The target was a nucleotidyltransferase domain-containing protein from Halomonadaceae.

Target sequence: MATDTPEPRITLHPHHRRVWVKIGDTLLADTTRAIELRERGYQLRQYIPREDVRMDLLSRSETVTQCPFKGDASYFSFGDQADVAWSYEQPLEGMEVIEVKLAFNAEFAS

Starting binder sequence: MKGFSPEARAVYQRIADILHSMNPGGADAEALPNGNVMYIMVDGSERADREADRLMRRFKRIVRREAAQ

Co-folded model of the target and the binder:
């Protein structure tokens, strides 16, 4: 008998706590309407409505990654700081609440 | 923290320590290659934000100085 019936890997939690994001001295996002994504084994992620993000300071990247649970992530850069944010613009079923919202993370060359 | 000097890494570690110790809603920080620090505050305080900003400016000065050498 198979034992692969999974517990929920991902849960989504709208909240009204303030979330803000800075790079250097630039405030890129400031919201009280984030969706907190909790994924087993990963850091919490905040998905921010685009109206609360300085989208005028971000540029679309050619980078796309795939998540079997969320869909394809499109990436955004801030000047020469590549791929500092991502968004699921056509998320998989069950992930609709994060549709087009931005999450932020920074990566640096090793 | 590859690519950063010991002096720069020490300042970054102080930033990370402050955010982890003072963040009731969770915070994250990452150093970028150009010397900026990206950070995310959830339900944070203005004091924590000001302190992190001061250290971030110091971090950027160190990285720029060392890149000019």
């Amino acid at each position: 008998m198979a034992t692969d019936t999974p517990e929920p890997r991902i849960t989504l939690h709208p909240h009204h706590r303030r979330v803000w994001v800075k790079i250097g001295d630039t405030l890129l996002a400031d919201t009280t309407r984030a969706i907190e994504l909790r994924e087993r084994g990963y850091q919490l992620r905040q998905y921010i409505p685009r109206e609360d993000v300085r989208m005028d300071l971000l540029s679309r990247s050619e980078t796309v990654t795939q998540c079997p649970f969320k869909g394809d992530a499109s990436y955004f850069s801030f000047g020469d700081q590549a791929d500092v944010a991502w968004s699921y613009e056509q998320p998989l079923e069950g992930m609709e609440v994060i549709e087009v919202k931005l999450a932020f993370n920074a990566e640096f060359a090793s | 923290m590859k690519g950063f000097s010991p002096e720069a890494r020490a300042v970054y570690q102080r930033i990370a320590d402050i955010l982890h110790s003072m963040n009731p809603g969770g915070a994250d920080a990452e150093a970028l290659p150009n010397g900026n620090v990206m950070y995310i505050m959830v339900d944070g305080s203005e004091r924590a934000d000001r302190e992190a900003d001061r250290l971030m400016r110091r971090f950027k000065r160190i990285v720029r100085r060392e890149a000019a050498q």

All structures and effects on binding described here were computed by a prediction model rather than measured.

## Variant 1: Met38Leu

Met38, on the binder's second strand, lay against the target's Ile23, Phe104, Asn105 and Ala106. Substituting leucine reduced predicted binding, so the starting design remained the parent sequence. The model could not place this variant reliably, leaving no new contacts to interpret. Branched leucine may have fitted these particular surroundings less easily than flexible methionine.

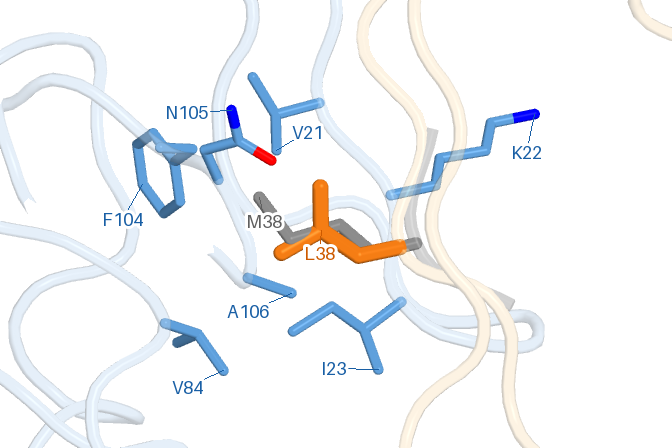
Met38Leu near target Ile23, Phe104, Asn105 and Ala106, with the old side chain gray, the new one orange and target residues blue. Here and below, any dashes link polar atoms that lie close in one sampled model; the description keeps to bonds found in a majority of the models.

## Variant 2: Val42Glu

Further along that strand, Val42 touched the target's Arg17, Val19 and Gln46. Val42Glu was far inferior by the score and was dropped. No dependable complex emerged. Although glutamate can pair with arginine, it forms strands less readily than valine, and partly burying its charge was probably costly.

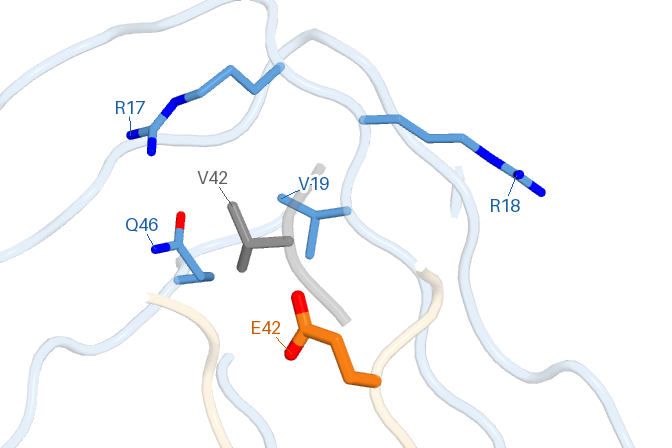
Val42Glu, laid onto the earlier design's pose, beside target Arg17, Val19 and Gln46.

## Variant 3: Ala29Leu

Ala29, on the binder's first strand, had no consistent contact with the target. With leucine there, the binder was predicted to bind much more tightly, and this became the parent sequence. Leu29 only grazed target Ala106, while binder Met38 lost its contact with that residue. These contacts do not explain so large a gain; perhaps leucine steadied the binder's own fold.

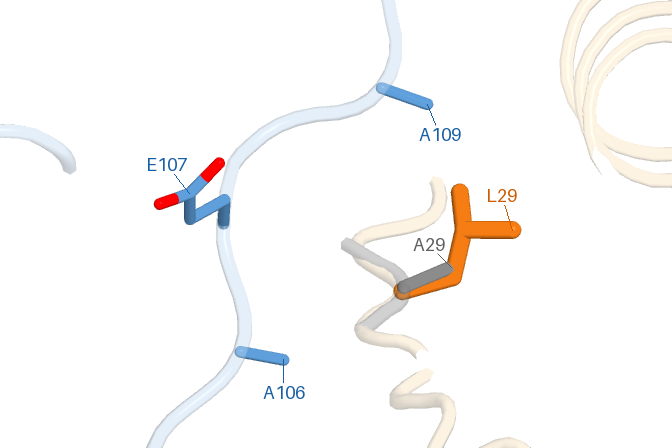
Ala29Leu near target Ala106, Glu107 and Ala109.

## Variant 4: Leu29Phe and Asn34Phe

Phenylalanine replaced both Leu29, which brushed target Ala106, and the loop residue Asn34, which rested against target Gln81 and hydrogen-bonded to it. Predicted binding was greatly reduced, and neither substitution was kept. The binding arrangement was uncertain. Loss of the asparagine's hydrogen bond or crowding at position 29 could each have been responsible.

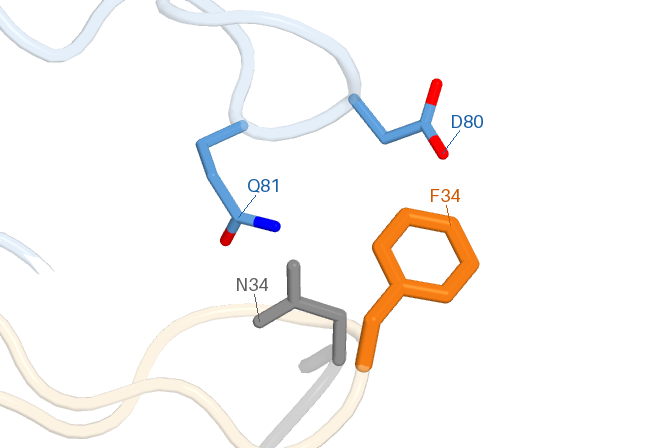
Asn34Phe beside target Asp80 and Gln81.

## Variant 5: Ile40Leu

Ile40, midway along the binder's second strand, contacted the target's Val21 and Phe104. The leucine variant was superior by the score and became the parent sequence. Leu40 kept Val21 and exchanged Phe104 for the target's Val19 and Gln46. Branching one carbon further from the backbone probably suited this largely hydrophobic patch. The gain came even though binder Glu30 now lay near the similarly charged target Glu107.

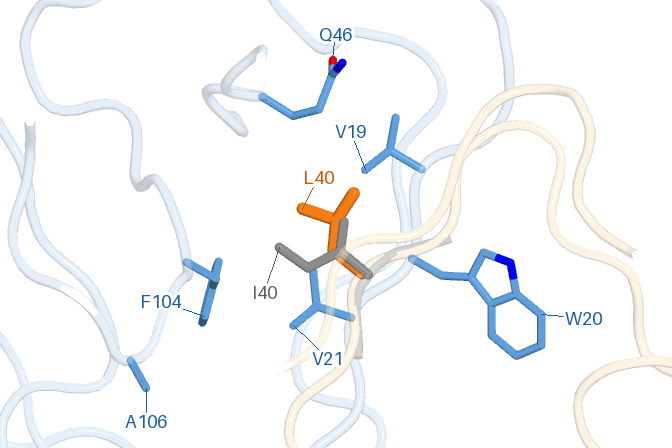
Ile40Leu among target Val19, Val21, Gln46 and Phe104.

## Variant 6: Glu30Val and Leu32Met

Both substitutions fell on the first strand, where Glu30 touched target Ala106 near Glu107, and Leu32 touched target Gln81. Predicted binding was essentially unchanged, and the parent sequence stayed. Val30 contacted both Ala106 and Glu107, while Met32 added target Ile23. Removing a likely charge repulsion and adding packing thus brought no net benefit, suggesting tolerant positions.

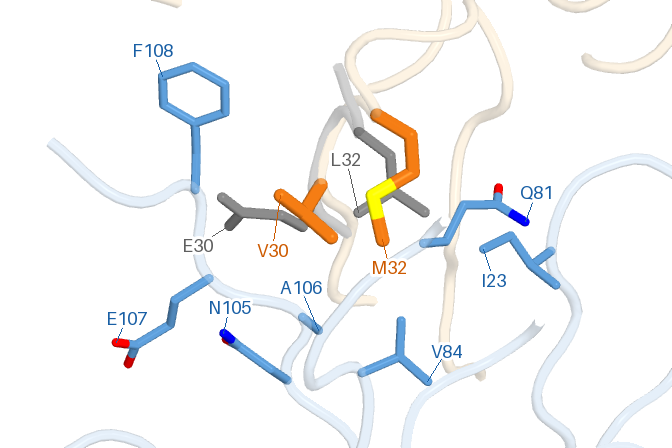
Glu30Val and Leu32Met with target Ile23, Gln81, Ala106 and Glu107.

## Variant 7: Tyr39Asp

Tyr39, on the binder's second strand, made a backbone hydrogen bond with target Lys22 and also lay against it. The aspartate variant was predicted to bind far more weakly and was discarded. Its placement on the target was unreliable. A negative charge near lysine might seem attractive, but aspartate lacks the ring's packing surface and is a poor strand former, which may have undermined the backbone pairing.

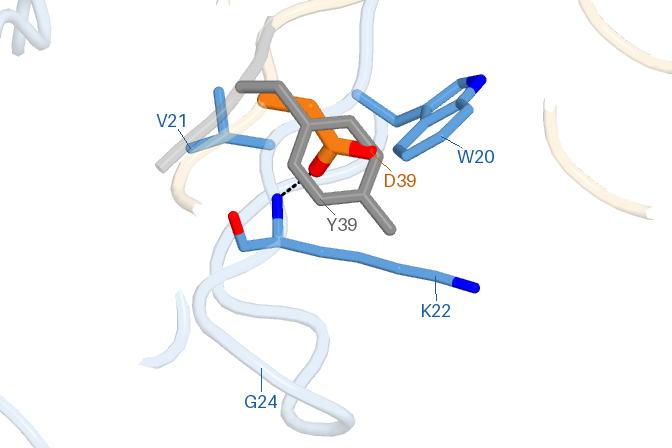
Tyr39Asp near target Trp20, Lys22 and Gly24.

## Variant 8: Leu32Trp

Tryptophan replaced Leu32, which leaned on target Gln81 from the first strand. The result was inferior by the score and was not retained. Trp32 reached the target's Gln81 and Val84, but binder Asn34 and Met38 lost their respective packing against those residues, among other shifts. The bulky ring apparently displaced its neighbors.

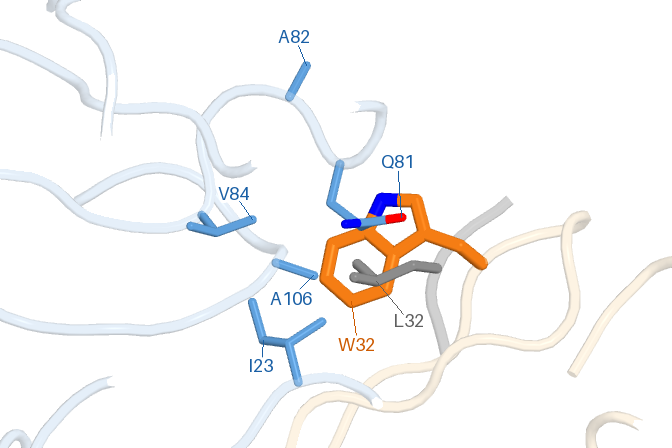
Leu32Trp beside target Ile23, Gln81 and Val84.

## Variant 9: Val37Thr and Asp49Glu

Binder Val37, on the second strand, paired through its backbone with target Gly24. Asp49, on the binder's second helix, touched target Trp20 and formed a salt bridge with Lys22. Changing them to threonine and glutamate sharply reduced predicted binding, so the parent sequence stood. The model gave no trustworthy complex. Added polarity on the strand or a longer acid on the helix may have disturbed the fit, but the two effects could not be separated.

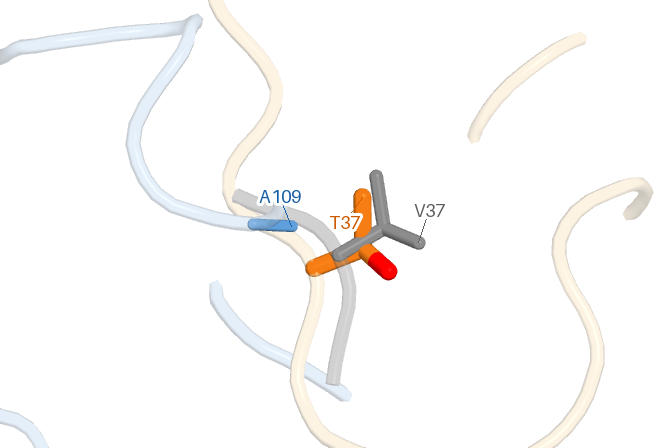
Val37Thr with target Ala109.

## Variant 10: Asp43Val and Ser45Ala

In the loop after the binder's second strand, Asp43 touched target Arg17 and made a backbone hydrogen bond with Arg18, while Ser45 skimmed target Trp20. Substituting valine and alanine gave a variant far inferior by the score, which was set aside. Its contacts could not be assigned with confidence. Aspartate and serine often stabilize turns, so losing either might have reshaped the loop.

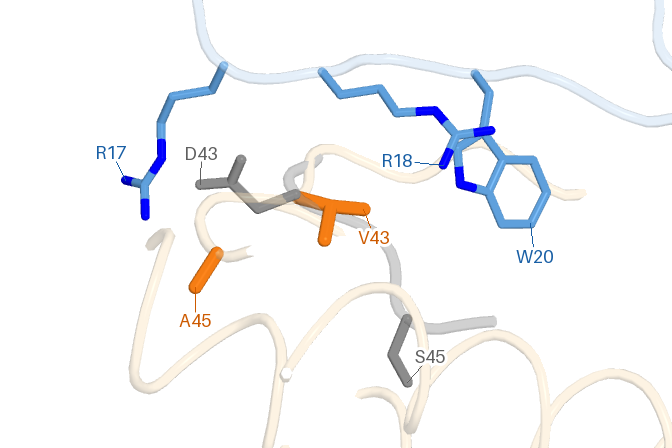
Asp43Val and Ser45Ala near target Arg17, Arg18 and Trp20.

## Variant 11: Met38Leu and Asp53Gln

In the parent sequence, Met38 now contacted the target's Ile23, Val84, Asn105 and Ala106, and Asp53 on the second helix sat near the negatively charged target Asp25. Together, Met38Leu and Asp53Gln improved predicted binding, and both were carried forward.

Leu38 kept the same partners. Gln53 hydrogen-bonded to the backbone of target Gly24 and rested against Asp25, while binder Asn36 lost contact with Gly24. Trading charge repulsion for a hydrogen bond is a plausible explanation, especially as Met38Leu alone had been unfavorable. That test used a different parent sequence, however, so neither substitution can take sole credit.

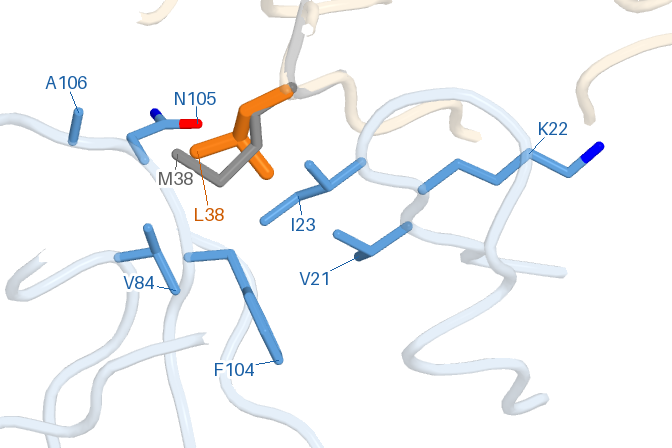
Met38Leu among target Ile23, Val84, Asn105 and Ala106.

## Variant 12: Leu40Pro

Proline replaced Leu40, which sat against the target's Val19, Val21 and Gln46. Predicted binding was severely reduced, and leucine stayed. No reliable bound structure was obtained. Proline lacks an amide hydrogen and restricts the backbone, so it probably distorted the second strand as well as removing leucine's packing.

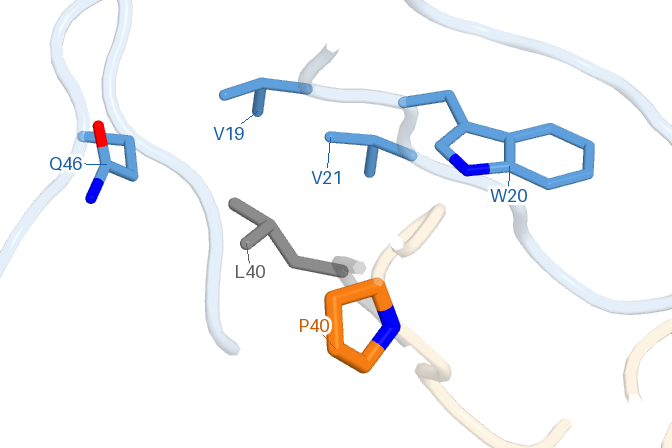
Leu40Pro, laid onto the earlier design's pose, near target Val19, Val21 and Gln46.

## Variant 13: Gly25Tyr and Tyr39Gln

The binder's loop residue Gly25 only brushed target Arg17, whereas Tyr39 lay along target Lys22. With tyrosine and glutamine in their respective places, the binder was predicted to bind more weakly, and both were dropped. Tyr25 rested on Arg17. Gln39 kept the backbone bond to Lys22 but packed against target Trp20 instead, and binder Glu46 lost its contacts with target Arg18 and Trp20. Losing the ring at position 39 would fit with variant 7, although Gly25Tyr may also have contributed.

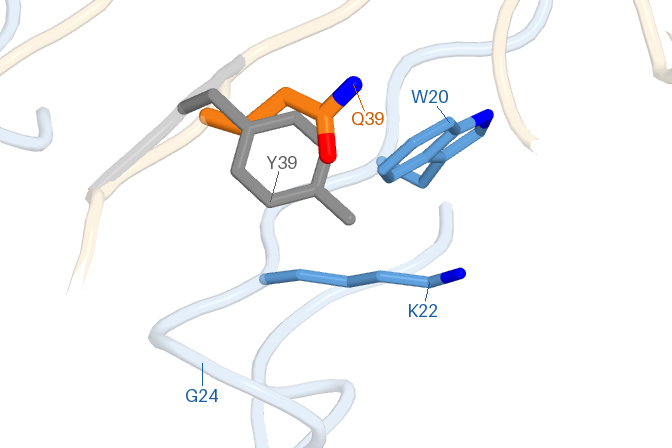
Tyr39Gln beside target Trp20 and Lys22.

## Variant 14: Asp49Tyr

From the binder's second helix, Asp49 touched target Trp20 and Lys22 and formed a salt bridge with the lysine. Asp49Tyr proved far inferior by the score and was not kept. Tyr49 retained both partners, but a hydrogen bond replaced the salt bridge, and binder Gln53 lost its contacts with target Gly24 and Asp25. Both lost charge and added bulk probably mattered, consistent with the result for the pair containing the longer Glu49.

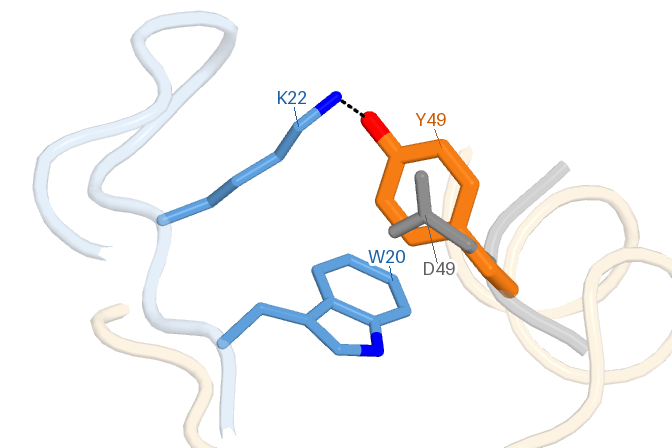
Asp49Tyr with target Trp20 and Lys22.

## Variant 15: Leu32Met and Ser45Asp

Binder Leu32 by now touched target Ile23 and Gln81, and Ser45 grazed target Trp20 from its loop. Methionine and aspartate left predicted binding about the same, so the parent sequence was retained. Each new residue reproduced its predecessor's contacts, which probably explains the result, although binder Asn36 lost contact with Ile23.

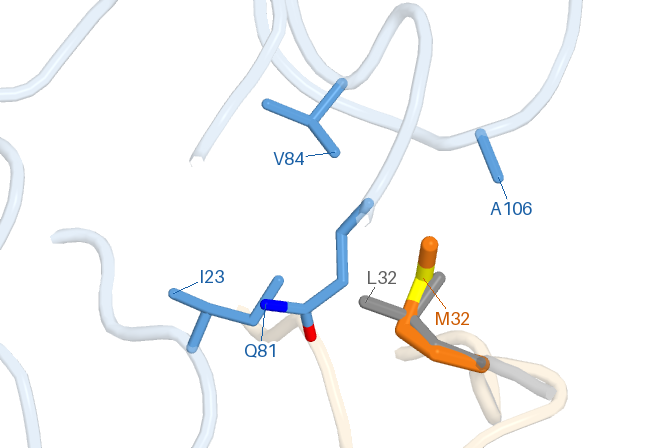
Leu32Met near target Ile23 and Gln81.

## Variant 16: Glu30Gln and Val37Ile

On the binder's strands, Glu30 lay against target Ala106 near Glu107, and Val37 shared a backbone hydrogen bond with target Gly24. The variant with Gln30 and Ile37 was about equal by the score and was not adopted. Gln30 touched both Ala106 and Glu107, and Ile37 preserved the backbone bond. As in variant 6, removing the charge at position 30 brought no evident advantage.

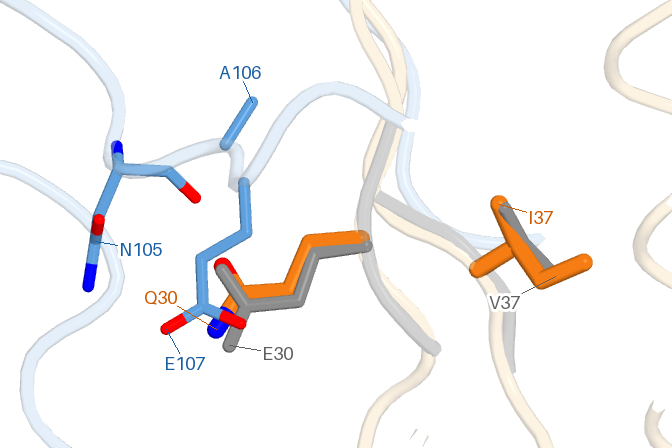
Glu30Gln and Val37Ile with target Asn105, Ala106 and Glu107.

## What the predictions favor

The best design was variant 11, which carried Ala29Leu, Met38Leu, Ile40Leu and Asp53Gln. It was predicted to bind far more tightly than the starting design, through a confidently modelled interface.

Final binder sequence: MKGFSPEARAVYQRIADILHSMNPGGADLEALPNGNVLYLMVDGSERADREAQRLMRRFKRIVRREAAQ

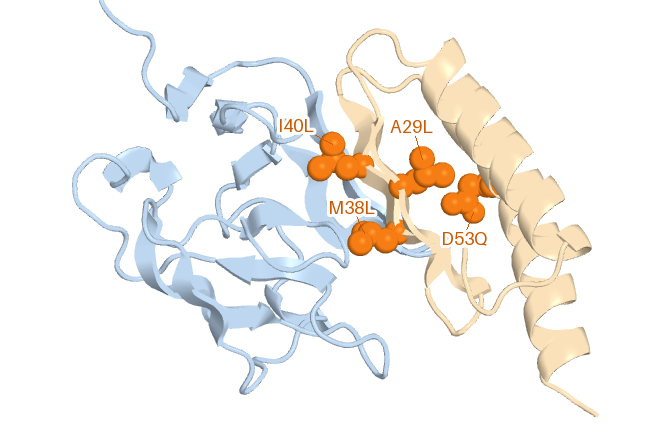
The final complex, with the target pale blue, the binder pale orange and side chains that differ from the start as orange spheres.

The predictions favor a binder whose residues 37 to 43 pair, backbone to backbone, with the target's Gly24, Lys22, Trp20 and Arg18. Along this stretch they favor leucine at 40 against target Val19 and Val21, tyrosine at 39 against target Lys22, and valine at 42. Position 38 suits methionine or leucine against target Ile23, depending on context. On the first strand, leucine at 29 is strongly preferred to alanine despite little direct contact.

Around this core, the favored binder residues are polar: Asn34 and Asn36 for target Gln81, Asp43 for target Arg17, Glu46 for target Arg18, Asp49 for target Lys22, and neutral Gln53 beside target Asp25. Several of these preferences rest only on modelled contacts or paired substitutions. Binder positions 30 and 32 appear to tolerate modest changes.

The predictions argue against proline at 40, acidic residues at 39 or 42, and large aromatic rings at 32 or 49. With less certainty, they also disfavor making the polar loop residues at 34, 43 and 45 hydrophobic.